# Mutating a minibinder against TagO

The site on TagO, a type VI secretion system-associated protein from Pseudomonas, poses a mixed chemical problem. Several arginines lie among nonpolar side chains and serine-rich stretches, so a binder has to accommodate positive charge, cover hydrophobic surface and satisfy hydrogen-bonding groups at once.

Target sequence: MPIVDLVQRNEARRSPDDQRFLLSSFPHPNNVEPPRLVISAPALGALPPRPYLAISCESSISRLQLVLDEPARPNRIRIQLFRDERPVSAAYQWQVLDDAGLVVDAGRGLQAISLLRNMGGGQRLRVESDYPSLHGLVFDAEGLGELIERERQACRW

Starting binder: GFEEALESLMEKIDEVVEDDRLVQRLARLAIRMIDGDEDARKYAEEFVEILKEELPDFYEEHKDEIDYIVENA

The two are predicted to dock like this:
């Protein structure tokens, strides 16, 4: 099941009054591997359809992704995340992964894990980007650090 | 420093490796080396062993950089 579908399922569980990151666990399709974890939150101030920030663990692979409400045109988008107005990292090019253009991925391995290690402990995450519909997005990050810790344990990093 | 060198090497690995599982195996070892516990040298040796086995041409091409990481773990 694609990440876009898992995020939609996770977000269907959301209480309208709580825009914080929400964690769900989904059975793995092969029933042998551990459940897939998905953590997501919507962009604040937007009504559906709206972008989401998603963190996932599947088969020991961690991903950090923006899930878009419209296809992205370019193949790469420059992103910088800010936690409470301090940079989480330097800006760099995230990759548009799927053929529909709906997933912007922070990168494999150390790039994603380095962001995840530094995203928690604050109240807000803000996106700066060269792509206008992503520039200025804000997420309610209260409690995100605890959810990242659960993802860290599940993905063993 | 050591952390910056390891991050640079991981970026190069990410550019040439298509197998997500291999990249994640190497990244987990890199994080453990960066965390700097008494087992860091063990993780560095395991990291190098994986590179020699799975990416022998990459290992030979970047041997000086990899040797620096092992020596400084």
């Amino acid at each position: 099941m694609p990440i876009v579908d898992l995020v939609q399922r996770n977000e269907a569980r959301r209480s309208p009054d709580d825009q914080r990151f929400l964690l769900s666990s989904f059975p793995h399709p092969n029933n042998v591997e551990p459940p897939r974890l998905v953590i997501s939150a919507p962009a604040l101030g937007a009504l559906p359809p709206r972008p989401y920030l998603a963190i996932s663990c599947e088969s020991s692979i961690s991903r950090l992704q923006l899930v878009l409400d419209e296809p992205a045109r370019p193949n790469r988008i420059r992103i910088q995340l800010f936690r409470d107005e301090r940079p989480v990292s330097a800006a760099y090019q995230w990759q548009v992964l799927d053929d529909a253009g709906l997933v912007v991925d922070a990168g494999r391995g150390l790039q994603a894990i380095s962001l995840l290690r530094n995203m928690g402990g604050g109240q807000r995450l803000r996106v700066e980007s060269d792509y206008p519909s992503l520039h200025g997005l804000v997420f309610d990050a209260e409690g995100l650090g605890e959810l990242i810790e659960r993802e860290r344990q599940a993905c063993r990093w | 420093g050591f952390e910056e060198a390891l991050e640079s090497l991981m970026e190069k690995i990410d550019e040439v490796v298509e197998d997500d599982r291999l990249v994640q195996r190497l990244a987990r070892l890199a994080i453990r080396m960066i965390d700097g516990d008494e087992d860091a040298r063990k993780y560095a040796e395991e990291f190098v062993e994986i590179l020699k086995e799975e990416l022998p041409d990459f290992y030979e091409e970047h041997k000086d950089e990899i040797d620096y990481i092992v020596e400084n773990a």

All structures here were modeled, so every effect on binding is a prediction rather than a measurement. Each trial was compared with the template, the best design up to that point. Residues belong to the binder unless marked as the target's.

At the start, binder helix 2 supplied most of the interface, while helix 1 and the following loop met target R108 and L110.

## Trial 1: V23I and Q24N

V23I with Q24N ranked about level with the template, which was kept. In helix 2, the larger I23 lay against target R108 as valine had. The shorter N24 still touched target I61 and added a hydrogen bond to the backbone of target S60, without a net predicted gain for the pair.

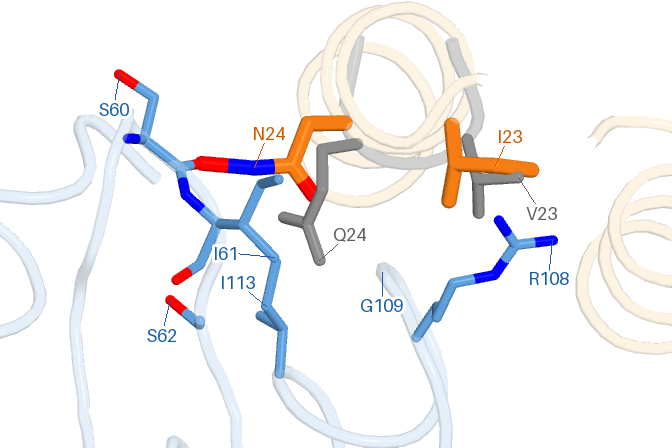
V23I and Q24N near target S60, I61 and R108, with old side chains in gray, new ones in orange and target residues in blue. The close-ups each come from a single predicted structure, whose polar contacts are dashed; the text follows the consensus of the predictions, so the two can differ.

## Trial 2: R21H and Q24V

R21H and Q24V left predicted affinity essentially unchanged and were not adopted. R21 had formed a salt bridge with target E33, whereas H21 rested on target I61, which V24 contacted as glutamine had. Added packing may have offset the lost charge pair on this part of helix 2.

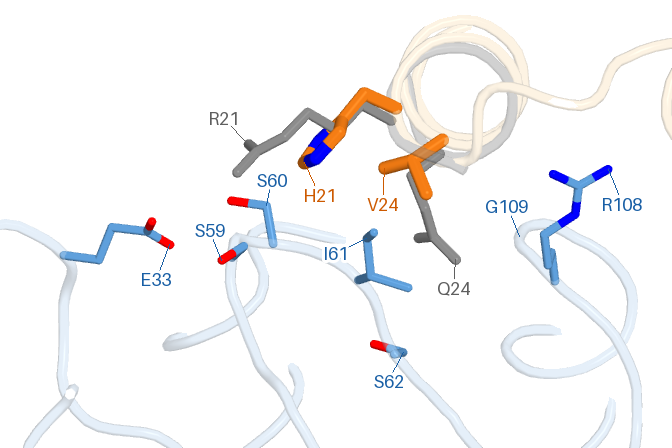
R21H and Q24V beside target E33, S60 and I61.

## Trial 3: D20Q and V23W

D20Q with V23W came out behind in the prediction. In helix 2, D20 had paired with target R63 and R108, and V23 had leaned on the latter. The variant could not be placed reliably, so lost negative charge and crowding by tryptophan are only possible explanations.

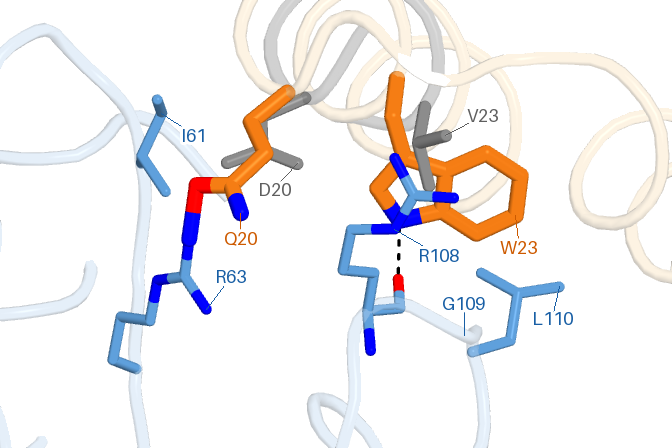
D20Q and V23W with target R63, R108 and L110.

## Trial 4: E7I and V23Q

E7I and V23Q made the design less likely to bind, by the model. E7 in helix 1 had touched target L110, and V23 in helix 2 had touched target R108. No dependable arrangement emerged for the variant. Polar glutamine may suit the arginine's hydrocarbon stem poorly, though E7I could also be responsible.

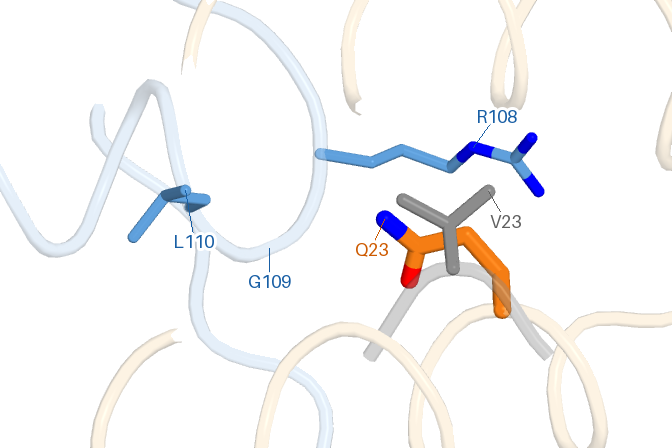
V23Q near target R108, G109 and L110.

## Trial 5: M10V and V17Y

The pair M10V and V17Y ranked worse. M10 in helix 1 had covered target L110, while V17 in the loop made a backbone hydrogen bond to target R108. The new contacts were uncertain. Valine lacks methionine's reach, and a bulky tyrosine might have disturbed the loop.

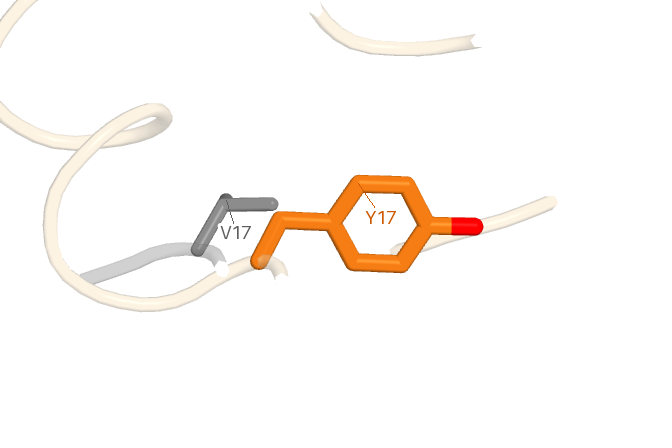
V17Y, with no target residue near enough to be drawn.

## Trial 6: D20Q and A27Q

D20Q together with A27Q was expected to reduce affinity. Helix 2 again lost the charge that paired with target R63 and R108, and a long side chain replaced the alanine against target G109 and L110. Glutamine may not fit so close an approach, but the model gave no trustworthy geometry to check this.

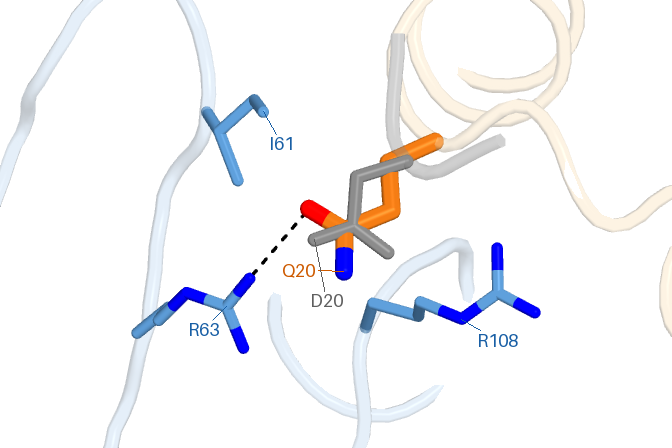
D20Q beside target I61, R63 and R108.

## Trial 7: D14N and E38P

D14N with E38P came out far ahead in the prediction and became the template. In helix 1, N14 kept the backbone hydrogen bond to target R108, gave up aspartate's salt bridge and packing there, and gained a hydrogen bond to target Q111. Q24 also acquired one to target S62.

An amide can both donate and accept hydrogen bonds, which may suit this spot better than a carboxylate. Loop position 38 had no lasting target contact before or after, but proline could have stiffened the binder, so neither mutation can take sole credit.

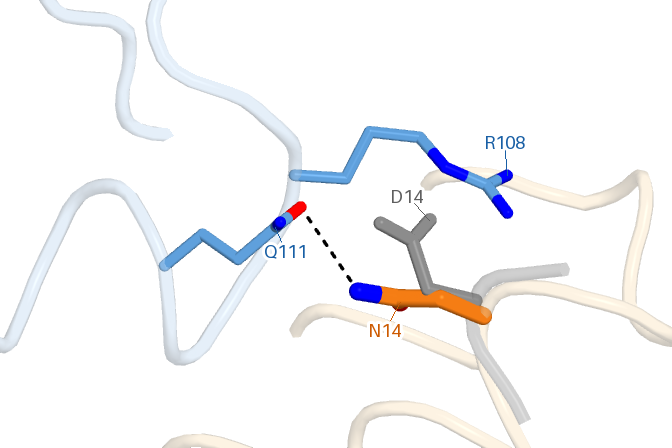
D14N with target R108 and Q111.

## Trial 8: E7Q and A27T

E7Q and A27T were predicted to destabilize the complex greatly. Q7 in helix 1 pressed more closely on target L110 than glutamate had, E11 met target Q111, and T27 stayed against target G109 and L110. However, Q24 lost its hydrogen bonds to target S60 and S62. The branched threonine may have nudged helix 2 out of position.

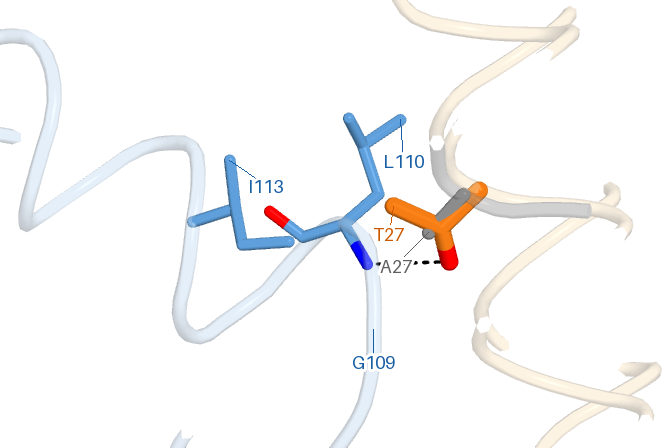
A27T near target G109, L110 and I113.

## Trial 9: E18D and R28K

With E18D and R28K, the design ranked worse. Loop residue 18 lost its backbone hydrogen bond to target R108 and now only grazed it. In helix 2, K28 still lay on target R156 and W157 but lacked arginine's hydrogen bonds to the backbone of target S60 and C155. Q24 also lost its bond to the backbone of target S62. Lysine probably cannot bridge separate carbonyls as the broad guanidinium group can.

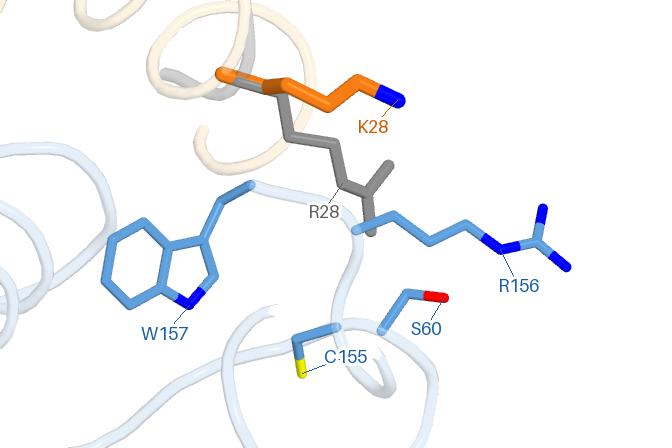
R28K among target S60, C155, R156 and W157.

## Trial 10: V23D and D35W

By the model, V23D with D35W was far less likely to bind. In helix 2, V23 had offered nonpolar surface to target R108, and D35 had paired with target R117. No reliable complex was obtained, leaving the cause open. Burying a charge at 23 or fitting a large ring at 35 could each be costly.

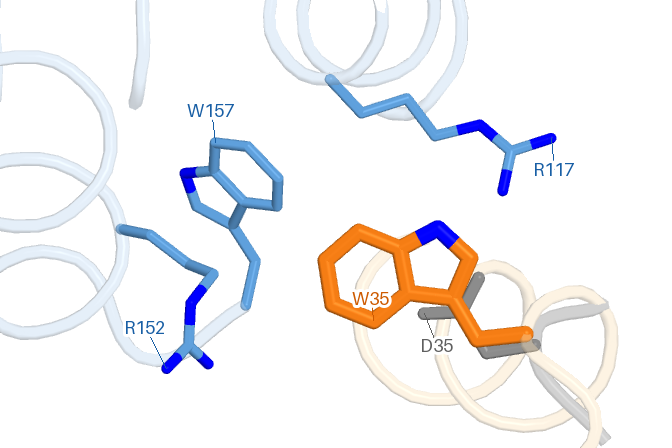
D35W with target R117, R152 and W157.

## Trial 11: I31V and E61K

I31V and E61K were expected to enhance affinity, and both were carried forward. One carbon smaller, V31 in helix 2 retained contact with target I113, R117 and W157 but no longer reached target L110. Position 61 in helix 4 had no persistent target contact in either form. Valine may have let helix 2 settle more comfortably, although the contacts do not clearly explain the gain.

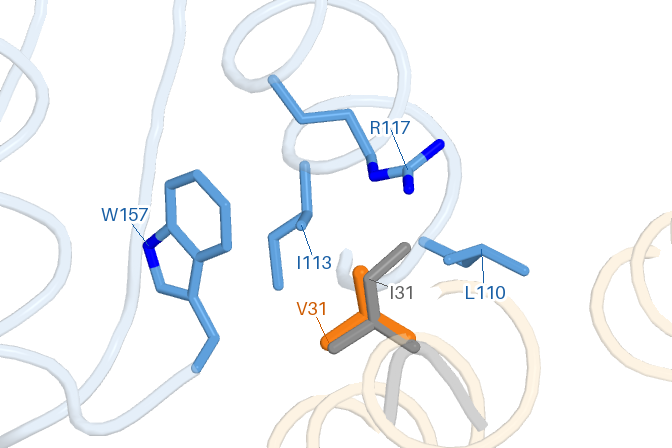
I31V beside target L110, I113, R117 and W157.

## Trial 12: N14D and V31I

The reversions N14D and V31I came out far behind in the prediction. D14 traded the hydrogen bond to target Q111 for its old salt bridge with target R108, and I31 regained target L110 but left target W157. A30 and I34 both lost contact with target L110, and Q24 lost its bond to the backbone of target S62. Since P38 and K61 were still present, N14, V31 or both evidently mattered.

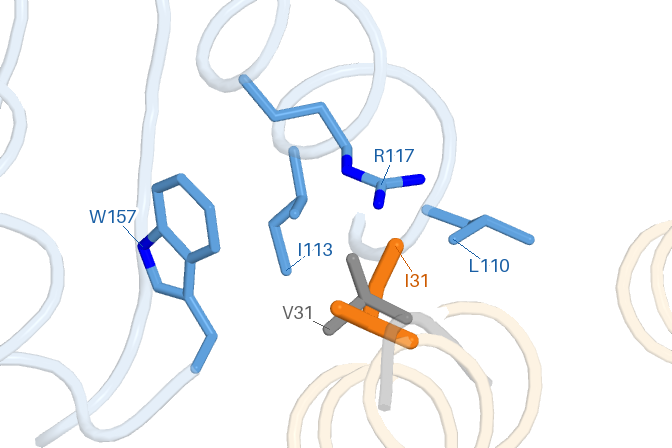
V31I near target L110, I113, R117 and W157.

## Trial 13: R28K and I34L

R28K with I34L was predicted to destabilize the complex. In helix 2, L34 touched target L110 as isoleucine had. K28 stayed against target R156 and W157 but lost the hydrogen bonds to the backbone of target C155 and R156, making it the likelier cause.

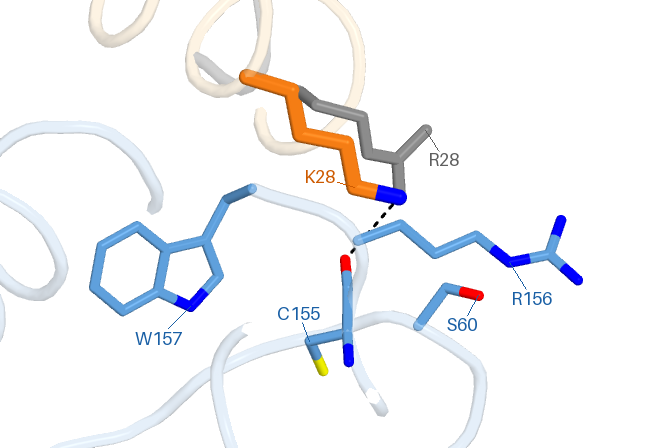
R28K beside target S60, C155, R156 and W157.

## Trial 14: L6M and D35V

L6M with D35V ranked better and became the template. Position 6 in helix 1 only brushed target L110, before and after. In helix 2, V35 kept just a glancing contact with target R117 in place of a salt bridge, and V31 also lost its packing on that arginine. These contacts do not explain the improvement.

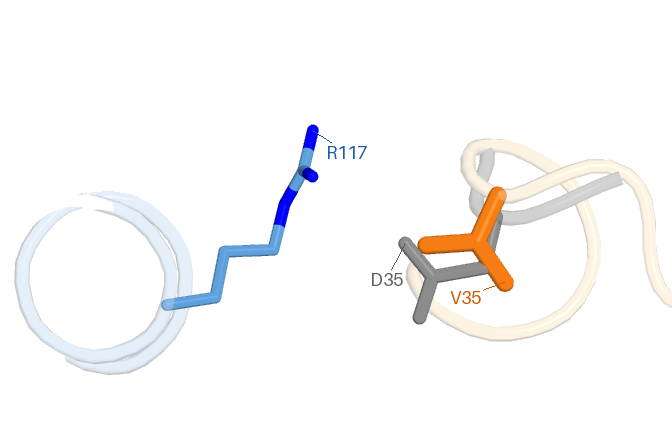
D35V with target R117.

## Trial 15: D19N and R28K

D19N and R28K were expected to reduce affinity sharply. Loop position 19 had only marginal contact with target R108 either way. K28 kept target W157 but lost the packing on target R156 and the hydrogen bonds to the backbone of target S60 and C155. This again implicated lysine, although R28K was never tested alone.

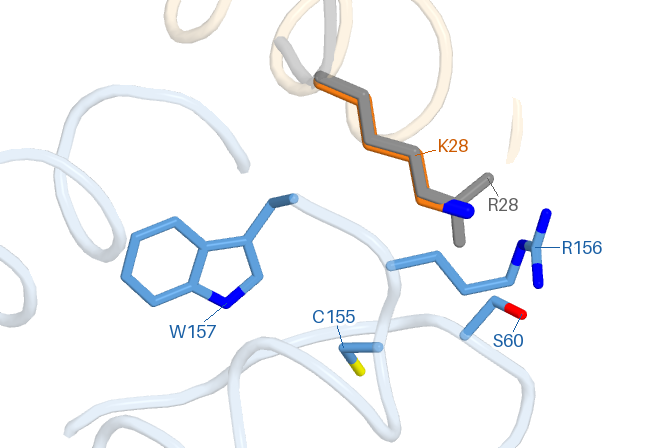
R28K near target S60, C155, R156 and W157.

## Trial 16: R21M and V31S

The prediction put R21M with V31S behind the template. In helix 2, M21 exchanged the salt bridge with target E33 for packing on target S60 and I61. S31 hydrogen-bonded to target R117 but gave up valine's contacts with target I113 and W157. Losing the same salt bridge had been tolerated in trial 2, which suggests that the missing nonpolar surface at 31 mattered more.

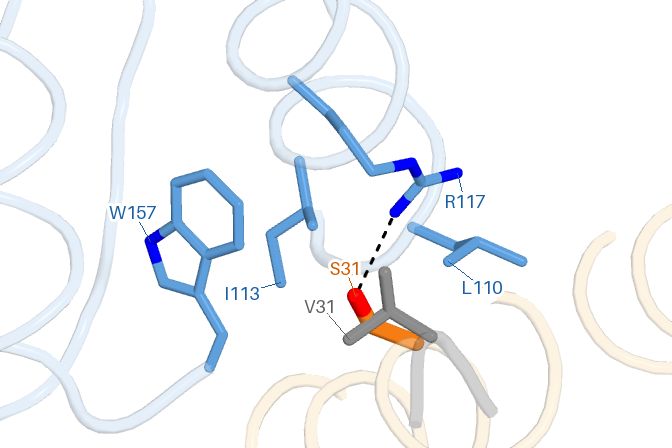
V31S among target I113, R117 and W157.

## Trial 17: A27M and R28M

A27M with R28M ranked far worse. In helix 2, A27 had fitted against target G109 and L110, and R28 had bonded to the backbone of target S60 and C155. The variant's placement was uncertain, but methionine is probably too large at 27, and its side chain cannot donate hydrogen bonds at 28.

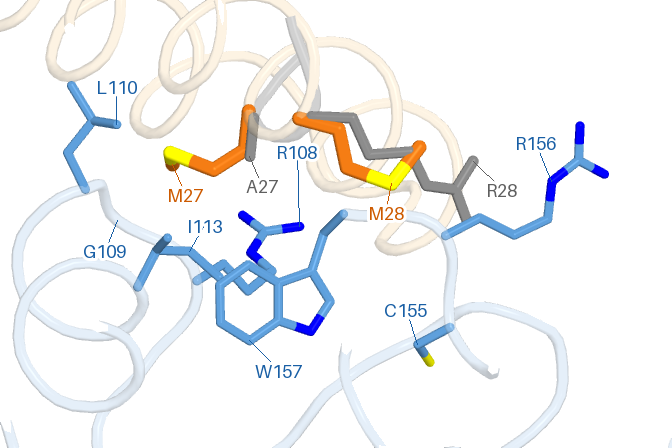
A27M and R28M with target G109, L110, C155, R156 and W157.

## The design with L6M, D14N, I31V, D35V, E38P and E61K

The best design came from trial 14 and included the mutations from trials 7 and 11. It ranked far better than the start, and its interface was predicted with confidence.

Final binder: GFEEAMESLMEKINEVVEDDRLVQRLARLAVRMIVGDPDARKYAEEFVEILKEELPDFYEKHKDEIDYIVENA

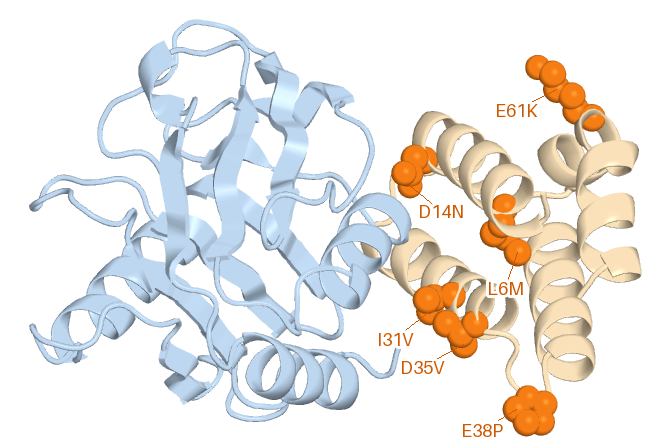
The whole final complex, with the target in pale blue, the binder in pale orange and the side chains that differ from the start as orange spheres.

## What TagO wants from a binder

The predictions favored a polar network around target R108, with backbone hydrogen bonds from positions 14, 17 and 18 and an aspartate at 20 that also paired with target R63. They favored an amide at 14 facing target Q111, and an arginine at 28 bonding to the target backbone despite the nearby positive charge of target R156. Q24 added bonds to target S62, although early substitutions there were tolerated.

On the nonpolar surface, the model preferred compact side chains: alanine at 27 against target G109 and L110, valine at 31 against target I113 and W157, and valine or isoleucine at 23. M10, A30 and I34 further covered target L110.

Because mutations came in pairs, the cautions are inferences. The predictions disfavored designs with a larger residue at 27, lysine or methionine at 28, glutamine at 20, serine at 31, or a polar or very bulky residue at 23. They also gave no reason to preserve every salt bridge, since those at 14 and 35 disappeared in designs that ranked better.